Nanobody variants against a Marinobacter antitoxin

The target was the antitoxin Xre/MbcA/ParS-like toxin-binding domain-containing protein from Marinobacter.

Target sequence: MTETRATEELREWAIQEAIALFEGDEMAAMKWMRTAQRGLGNRPPQGLMSTPKGIEKVRTLIGRLEHGVIT

Starting nanobody, numbered sequentially along the chain: QLQLQESGPGLVKPSETLSLTCTVSGGSVLEDDDDWGWIRQPPGKGLEWIGDIDDEGYTNYNPSLENRVTISVDTSKNQFSLKLSSVTAADTAVYYCARWQFDGSSGSTSEVRGQGTLVTVSS

All structures and binding effects here came from computation, and none was measured.

1. The nanobody mutations Asp33→Arg/Thr109→Arg were predicted to destabilize the complex severely. In the starting design, Asp33 in CDR1 formed a salt bridge with target Lys53, while Thr109 in CDR3 hydrogen-bonded to the backbone of target Gly39 and rested against Leu40 and Gly41. The variant could not be placed reliably. Charge repulsion and crowding were plausible causes, but neither mutation could be blamed alone.

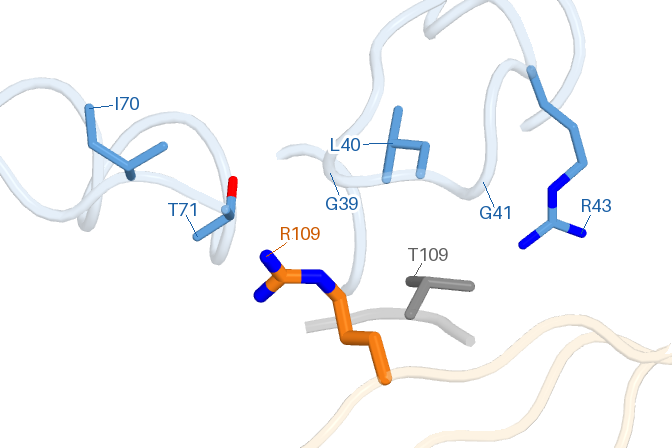
Thr109→Arg, laid onto the earlier pose near target Gly39, Leu40 and Gly41, with the old side chain gray, the new one orange and target residues blue. The close-ups each come from a single predicted structure, whose polar contacts are dashed; the discussion ignores those that don't recur across predictions.

2. Asp52→Ile was computed to be strongly unfavorable. This CDR2 aspartate had formed a salt bridge with target Arg43, and with isoleucine no dependable binding pose emerged. A branched hydrocarbon probably made a poor neighbor for the arginine's charged tip.

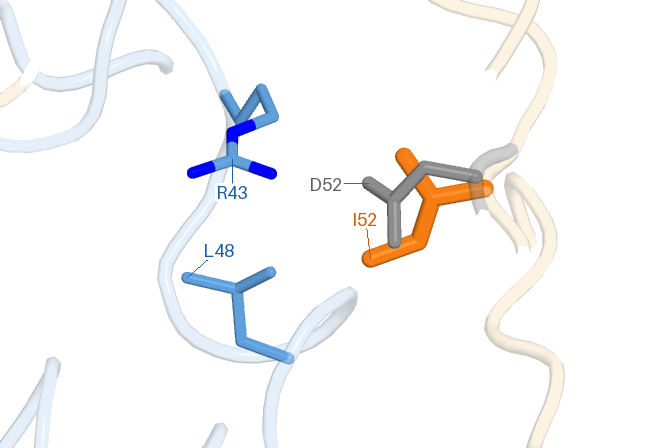
Asp52→Ile beside target Arg43 and Leu48.

3. Asp52→Ser gave a poorer predicted binder. The salt bridge to target Arg43 dwindled to a glancing contact, and new packing between binder Glu56 and target Lys53 did not make up for it. A small polar group seemed less disruptive than isoleucine, but the starting design remained the running best.

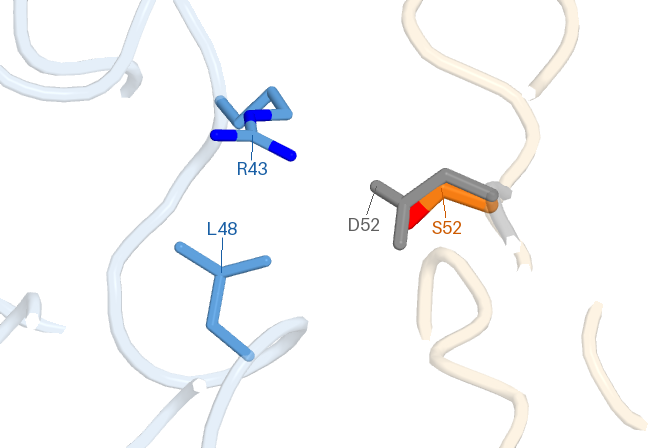
Asp52→Ser beside target Arg43 and Leu48.

4. For Trp100→Phe/Thr109→Val, the predicted effect was negative. Phenylalanine still lay against target Gly41 and Arg43, and valine against target Gly39, Leu40 and Gly41. However, removing the indole NH and the threonine hydroxyl eliminated their hydrogen bonds to the target backbone at Gly41 and Gly39, respectively. Packing alone apparently did not replace both bonds.

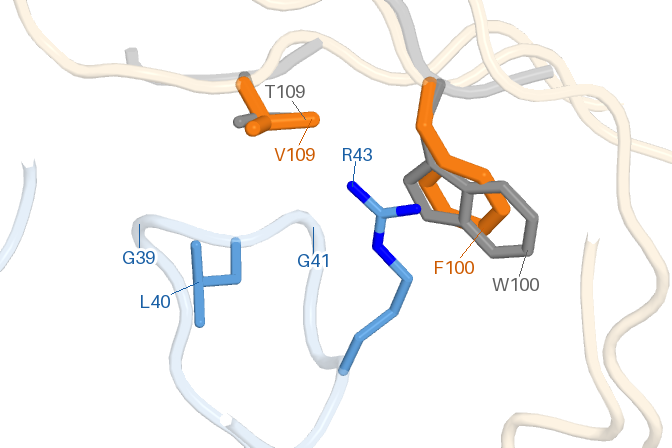
Trp100→Phe/Thr109→Val with target Gly39, Leu40, Gly41 and Arg43.

5. Ser106→Leu was predicted to stabilize the complex, and this variant became the running best. The serine in CDR3 had hydrogen-bonded through its backbone to target Arg64, which the leucine only grazed. Elsewhere, binder Glu56 gained packing against target Lys53. The local contacts did not explain the improvement.

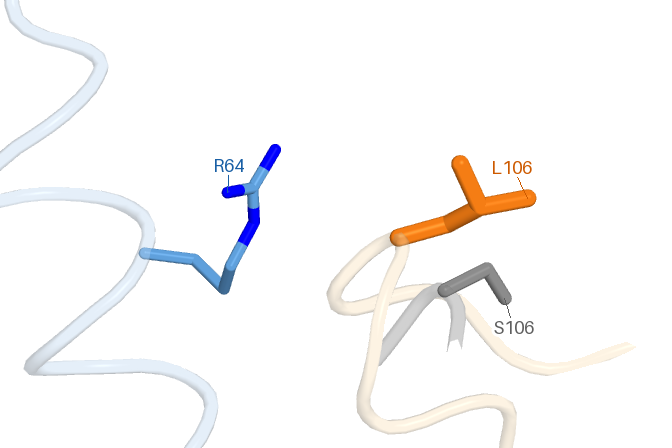
Ser106→Leu near target Arg64.

6. Asp52→Gly/Gly104→Ser was computed to be neutral and was not kept. Glycine gave up the salt bridge to target Arg43 and found no lasting contact, while Ser104 in CDR3 merely brushed target Thr60. The bridge was therefore not indispensable. Glycine may have allowed a local adjustment, or Ser104 may have compensated, but the contacts showed neither.

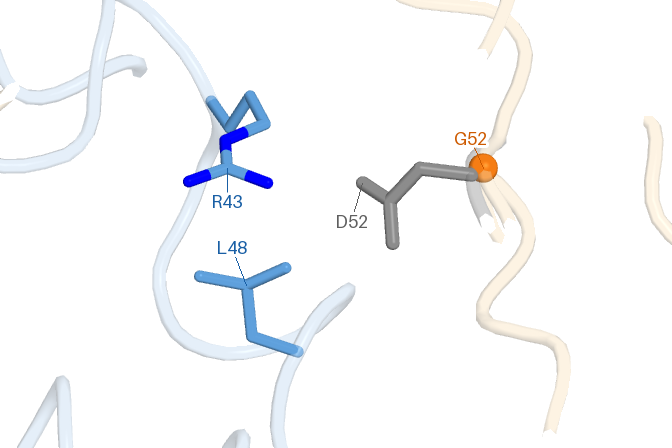
Asp52→Gly beside target Arg43 and Leu48.

7. Tyr58→Gly/Phe102→Trp produced a better predicted binder, and both mutations were carried forward. Removing the CDR2 tyrosine ring gave up most of its contact with target Thr51, but binder Asn60 gained hydrogen bonds to that threonine and to the backbone of target Ser50. In CDR3, tryptophan lay against target Lys57 and Thr60 as phenylalanine had, and the backbone of binder Gly107 gained a hydrogen bond to target Arg64. Extra room for Asn60, a broader aromatic surface, or both could have helped.

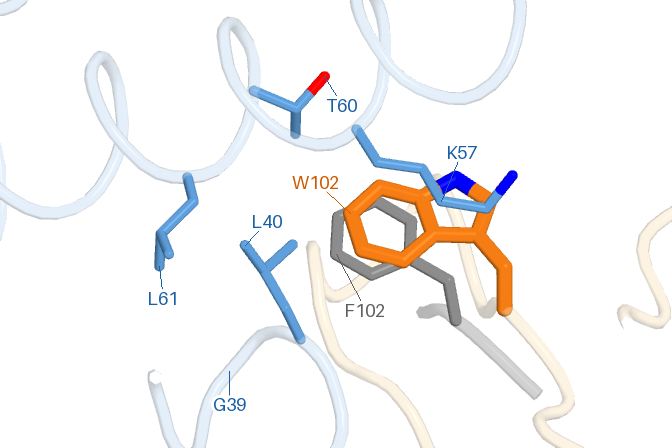
Phe102→Trp with target residues including Lys57, Thr60 and Leu61.

8. Thr59→Pro/Trp100→Phe left predicted binding about the same, so the running best stood. Proline, like threonine, only skimmed target Ser50 and Thr51. Phenylalanine kept the packing at position 100 but lost the hydrogen bond to target Gly41, and binder Asn60 lost its bond to target Ser50. New packing of binder Asp55 against target Lys53, and binder Pro63 against target Gly47, may have offset these losses.

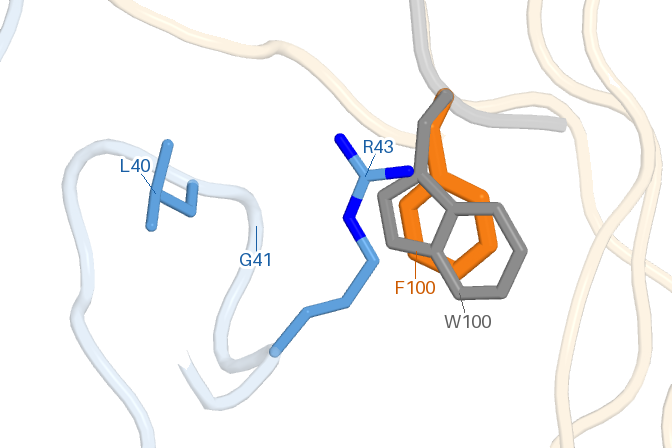
Trp100→Phe with target Leu40, Gly41 and Arg43.

9. The predicted effect of Asp52→Glu/Gly107→Trp was strongly negative. Glutamate preserved the salt bridge with target Arg43, and tryptophan traded a backbone hydrogen bond to target Arg64 for packing against Arg64 and Val69. Binder Asn60 gained a hydrogen bond to the backbone of target Leu48, but binder Trp102 lost its packing with target Lys57, and binder Leu106 lost a backbone bond to Arg64 that it had made in the running best. Either larger side chain might have displaced its neighbors.

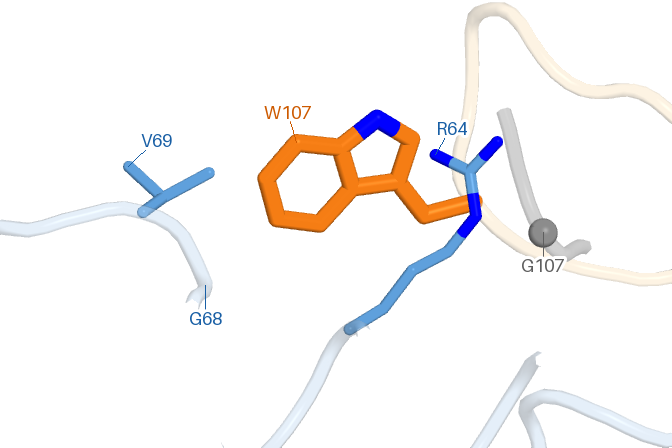
Gly107→Trp near target Arg64, Gly68 and Val69, with the old binder laid onto the new pose.

10. Leu106→Ser had essentially no predicted effect, and leucine stayed. Both residues hydrogen-bonded to target Arg64 through the backbone, which required no particular side chain. Leucine's earlier advantage thus seemed to depend on the surrounding sequence.

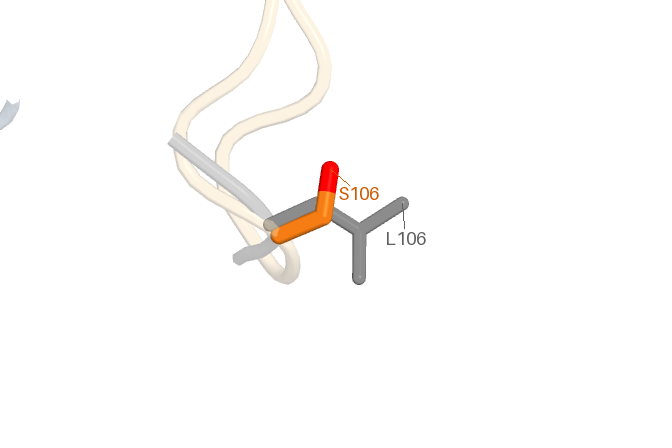
Leu106→Ser, with no target residue close enough to be drawn.

11. Asp33→Pro/Gly58→Ser was computed to be unfavorable. Proline lost the salt bridge with target Lys53 and made no persistent contact in its place. Serine, like glycine, hardly reached target Thr51, and binder Asn60 lost its hydrogen bond to the backbone of target Ser50. The missing charge, a stiffer CDR1 or a disturbed CDR2 could each have contributed.

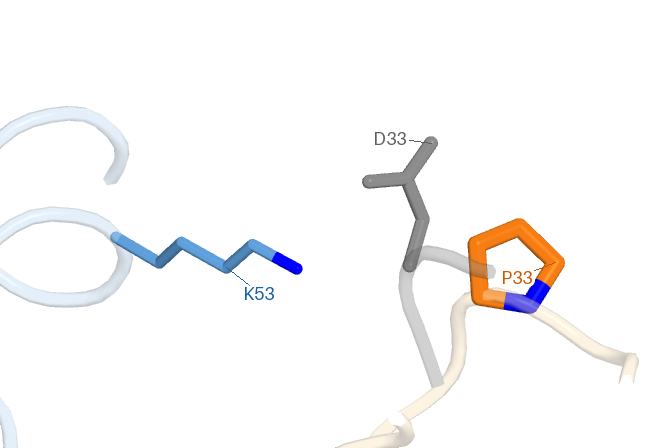
Asp33→Pro near target Lys53.

12. Trp102→Asp/Thr109→Val was neither a better nor a poorer predicted binder and was not adopted. Aspartate exchanged packing against target Lys57 and Thr60 for a salt bridge with that lysine. Valine stayed against target Leu40 and Gly41 without the hydrogen bond to Gly39, and binder Leu106 lost its bond to target Arg64. Lysine offers both a hydrocarbon stem and a charged tip, which may explain why such different partners were tolerated.

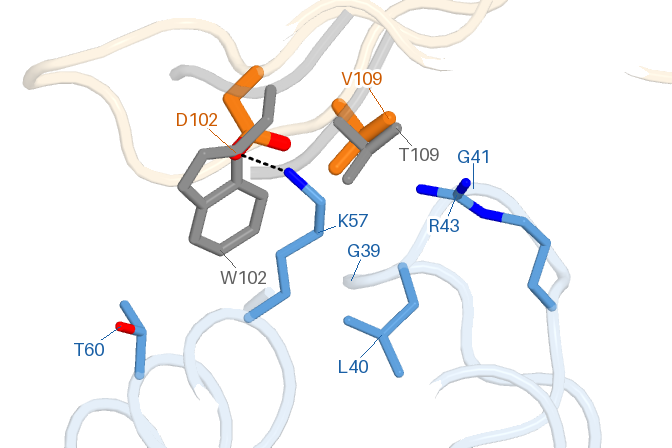
Trp102→Asp/Thr109→Val with target residues including Gly39, Leu40, Gly41, Lys57 and Thr60.

13. Gly104→Pro was computed to make little difference, leaving the running best unchanged. Either residue made only faint contact with target Thr60. CDR3 apparently accommodated the more restricted backbone without gaining an interaction.

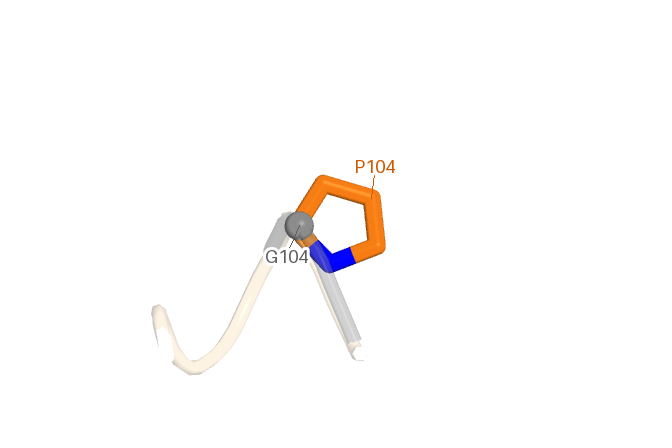
Gly104→Pro, with no target residue near enough to be shown.

14. Gly104→Pro/Leu106→Ser had a positive predicted effect and became the running best. Pro104 made no sustained target contact, and Ser106 only grazed target Arg64, without the backbone hydrogen bond. Binder Trp102 gained packing against target Glu56, while the binder's own Glu56 lost its salt bridge to target Lys53. Since neither mutation had helped alone, a joint effect on the shape of CDR3 was plausible, though the contacts gave no clear explanation.

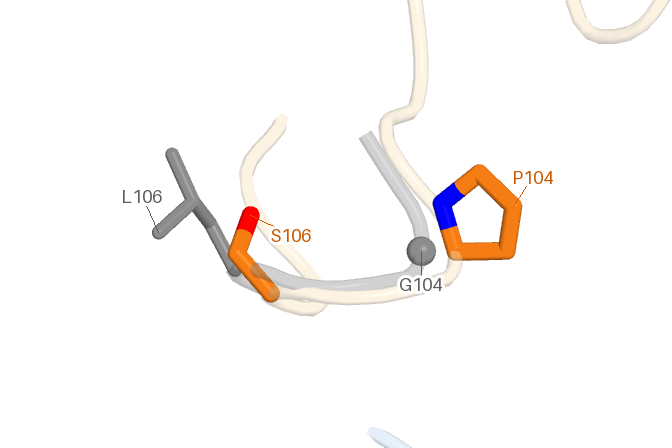
Gly104→Pro/Leu106→Ser, with no target residue close enough to be drawn.

15. Asp52→Thr/Tyr61→Ser was predicted to destabilize the complex greatly. Threonine replaced the salt bridge with marginal contacts to target Arg43 and Leu48. Position 61 remained at the fringe of target Gly47, against which binder Pro63 gained packing. Threonine, like isoleucine, is uncharged and branches near the backbone, so it may have fitted poorly, although losing the tyrosine could also have mattered.

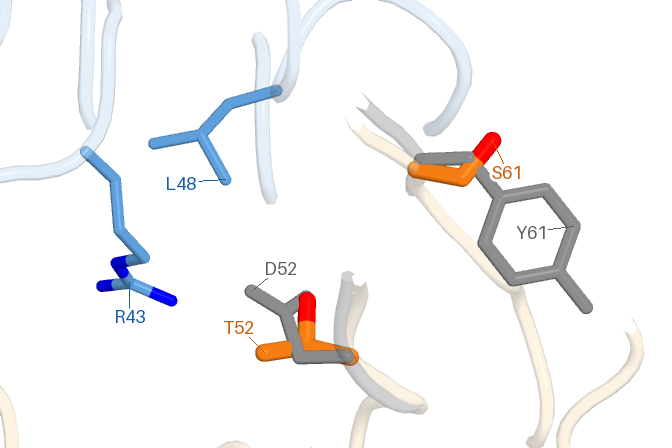
Asp52→Thr/Tyr61→Ser with target Arg43 and Leu48.

16. Asp35→Trp gave a far poorer predicted binder. This CDR1 aspartate had formed salt bridges with both Arg43 and Lys57 of the target, and the variant yielded no trustworthy pose. A bulky neutral ring probably both crowded the site and deprived those positive charges of a shared partner.

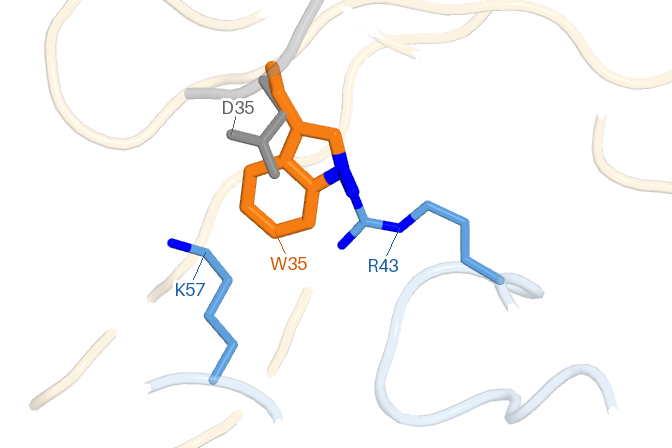
Asp35→Trp with target Arg43 and Lys57.

17. Asp33→Ala/Asp35→Tyr was computed to be highly unfavorable. The salt bridges from these positions to target Lys53, Arg43 and Lys57 disappeared, and the nanobody adopted a different pose. There, alanine had no stable contact, while tyrosine hydrogen-bonded to the backbone of target Lys57 and leaned against Thr60 and Arg64. This suggested that the acidic pair had helped to orient the binder.

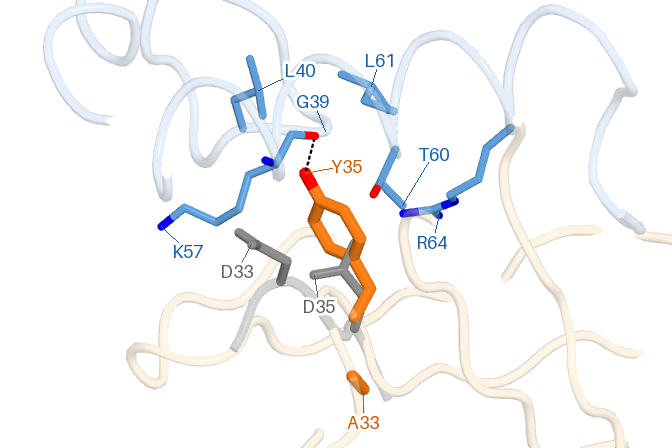
Asp33→Ala/Asp35→Tyr near target Lys57, Thr60 and Arg64, with the old binder laid onto the new pose.

18. With Asn60→Tyr/Glu111→Ile, the predicted effect was neutral, and neither mutation was kept. Tyrosine retained the hydrogen bond to target Thr51 and spread across Leu48, Thr51 and Gly54. Its lost bond to target Ser50 was perhaps balanced by a new one from the backbone of binder Thr59. Position 111 stayed peripheral, near target Gly41, and binder Glu56 lost its packing against target Lys53.

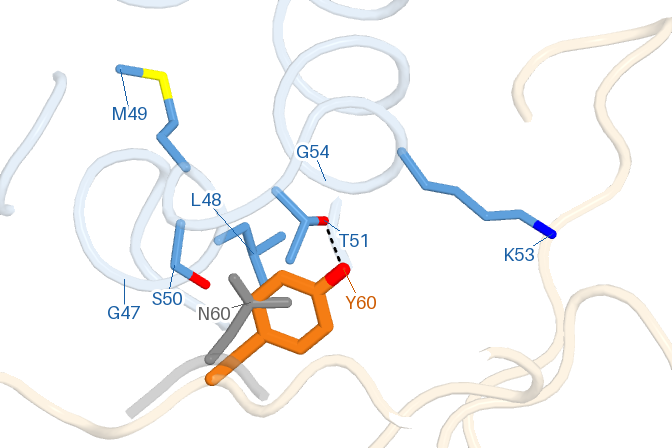
Asn60→Tyr with target residues including Leu48, Ser50, Thr51 and Gly54.

19. Asp32→Glu was predicted neither to stabilize nor to destabilize the complex and was not retained. The aspartate had no consistent target contact, and the longer glutamate just reached target Lys53 without forming a salt bridge. Binder Pro63 lost its packing against target Gln46. Bringing another acid to the edge of this site apparently added little.

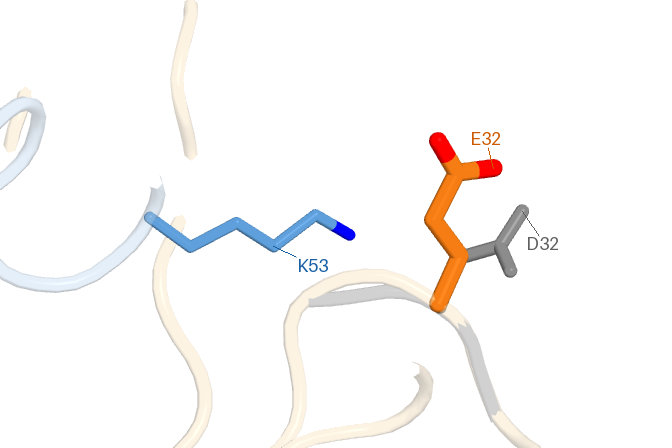
Asp32→Glu near target Lys53.

The overall best was variant 14, a far better predicted binder than the starting design, with a confidently modelled interface. It carried Tyr58→Gly/Phe102→Trp/Gly104→Pro, position 106 having returned to serine.

Final sequence: QLQLQESGPGLVKPSETLSLTCTVSGGSVLEDDDDWGWIRQPPGKGLEWIGDIDDEGGTNYNPSLENRVTISVDTSKNQFSLKLSSVTAADTAVYYCARWQWDPSSGSTSEVRGQGTLVTVSS

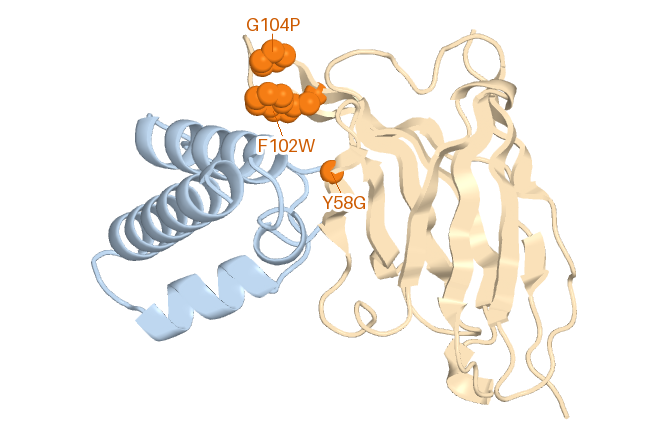
The whole final complex, with the target pale blue, the binder pale orange and the side chains that differ from the start as orange spheres.

Taken together, the predictions favored short acidic side chains facing the target's positive charges: binder Asp35 with target Arg43 and Lys57, binder Asp52 with Arg43, and binder Asp33 and Asp55 with target Lys53. Beside them, the binder's framework Trp49 covered target Arg43, Pro44, Gly47 and Leu48, although neither it nor Asp55 was varied.

They also favored side chains that combined packing with hydrogen bonds to the target backbone, as binder Asn60, Trp100 and Thr109 did. Variants lacking the bond from either Trp100 or Thr109 held level, but the one lacking both fell behind. Glycine at binder position 58 was favored together with tryptophan at 102, and proline at 104 together with serine at 106. Tyrosine at 60 and aspartate at 102 were each tolerated alongside another mutation.

The predictions disfavored aromatic bulk at binder position 35 and every variant that removed Asp33, though that residue was never changed alone. At position 52, they argued against isoleucine and serine, and against the paired mutations containing threonine or even glutamate. Only glycine, accompanied by Ser104, replaced that aspartate without a predicted cost.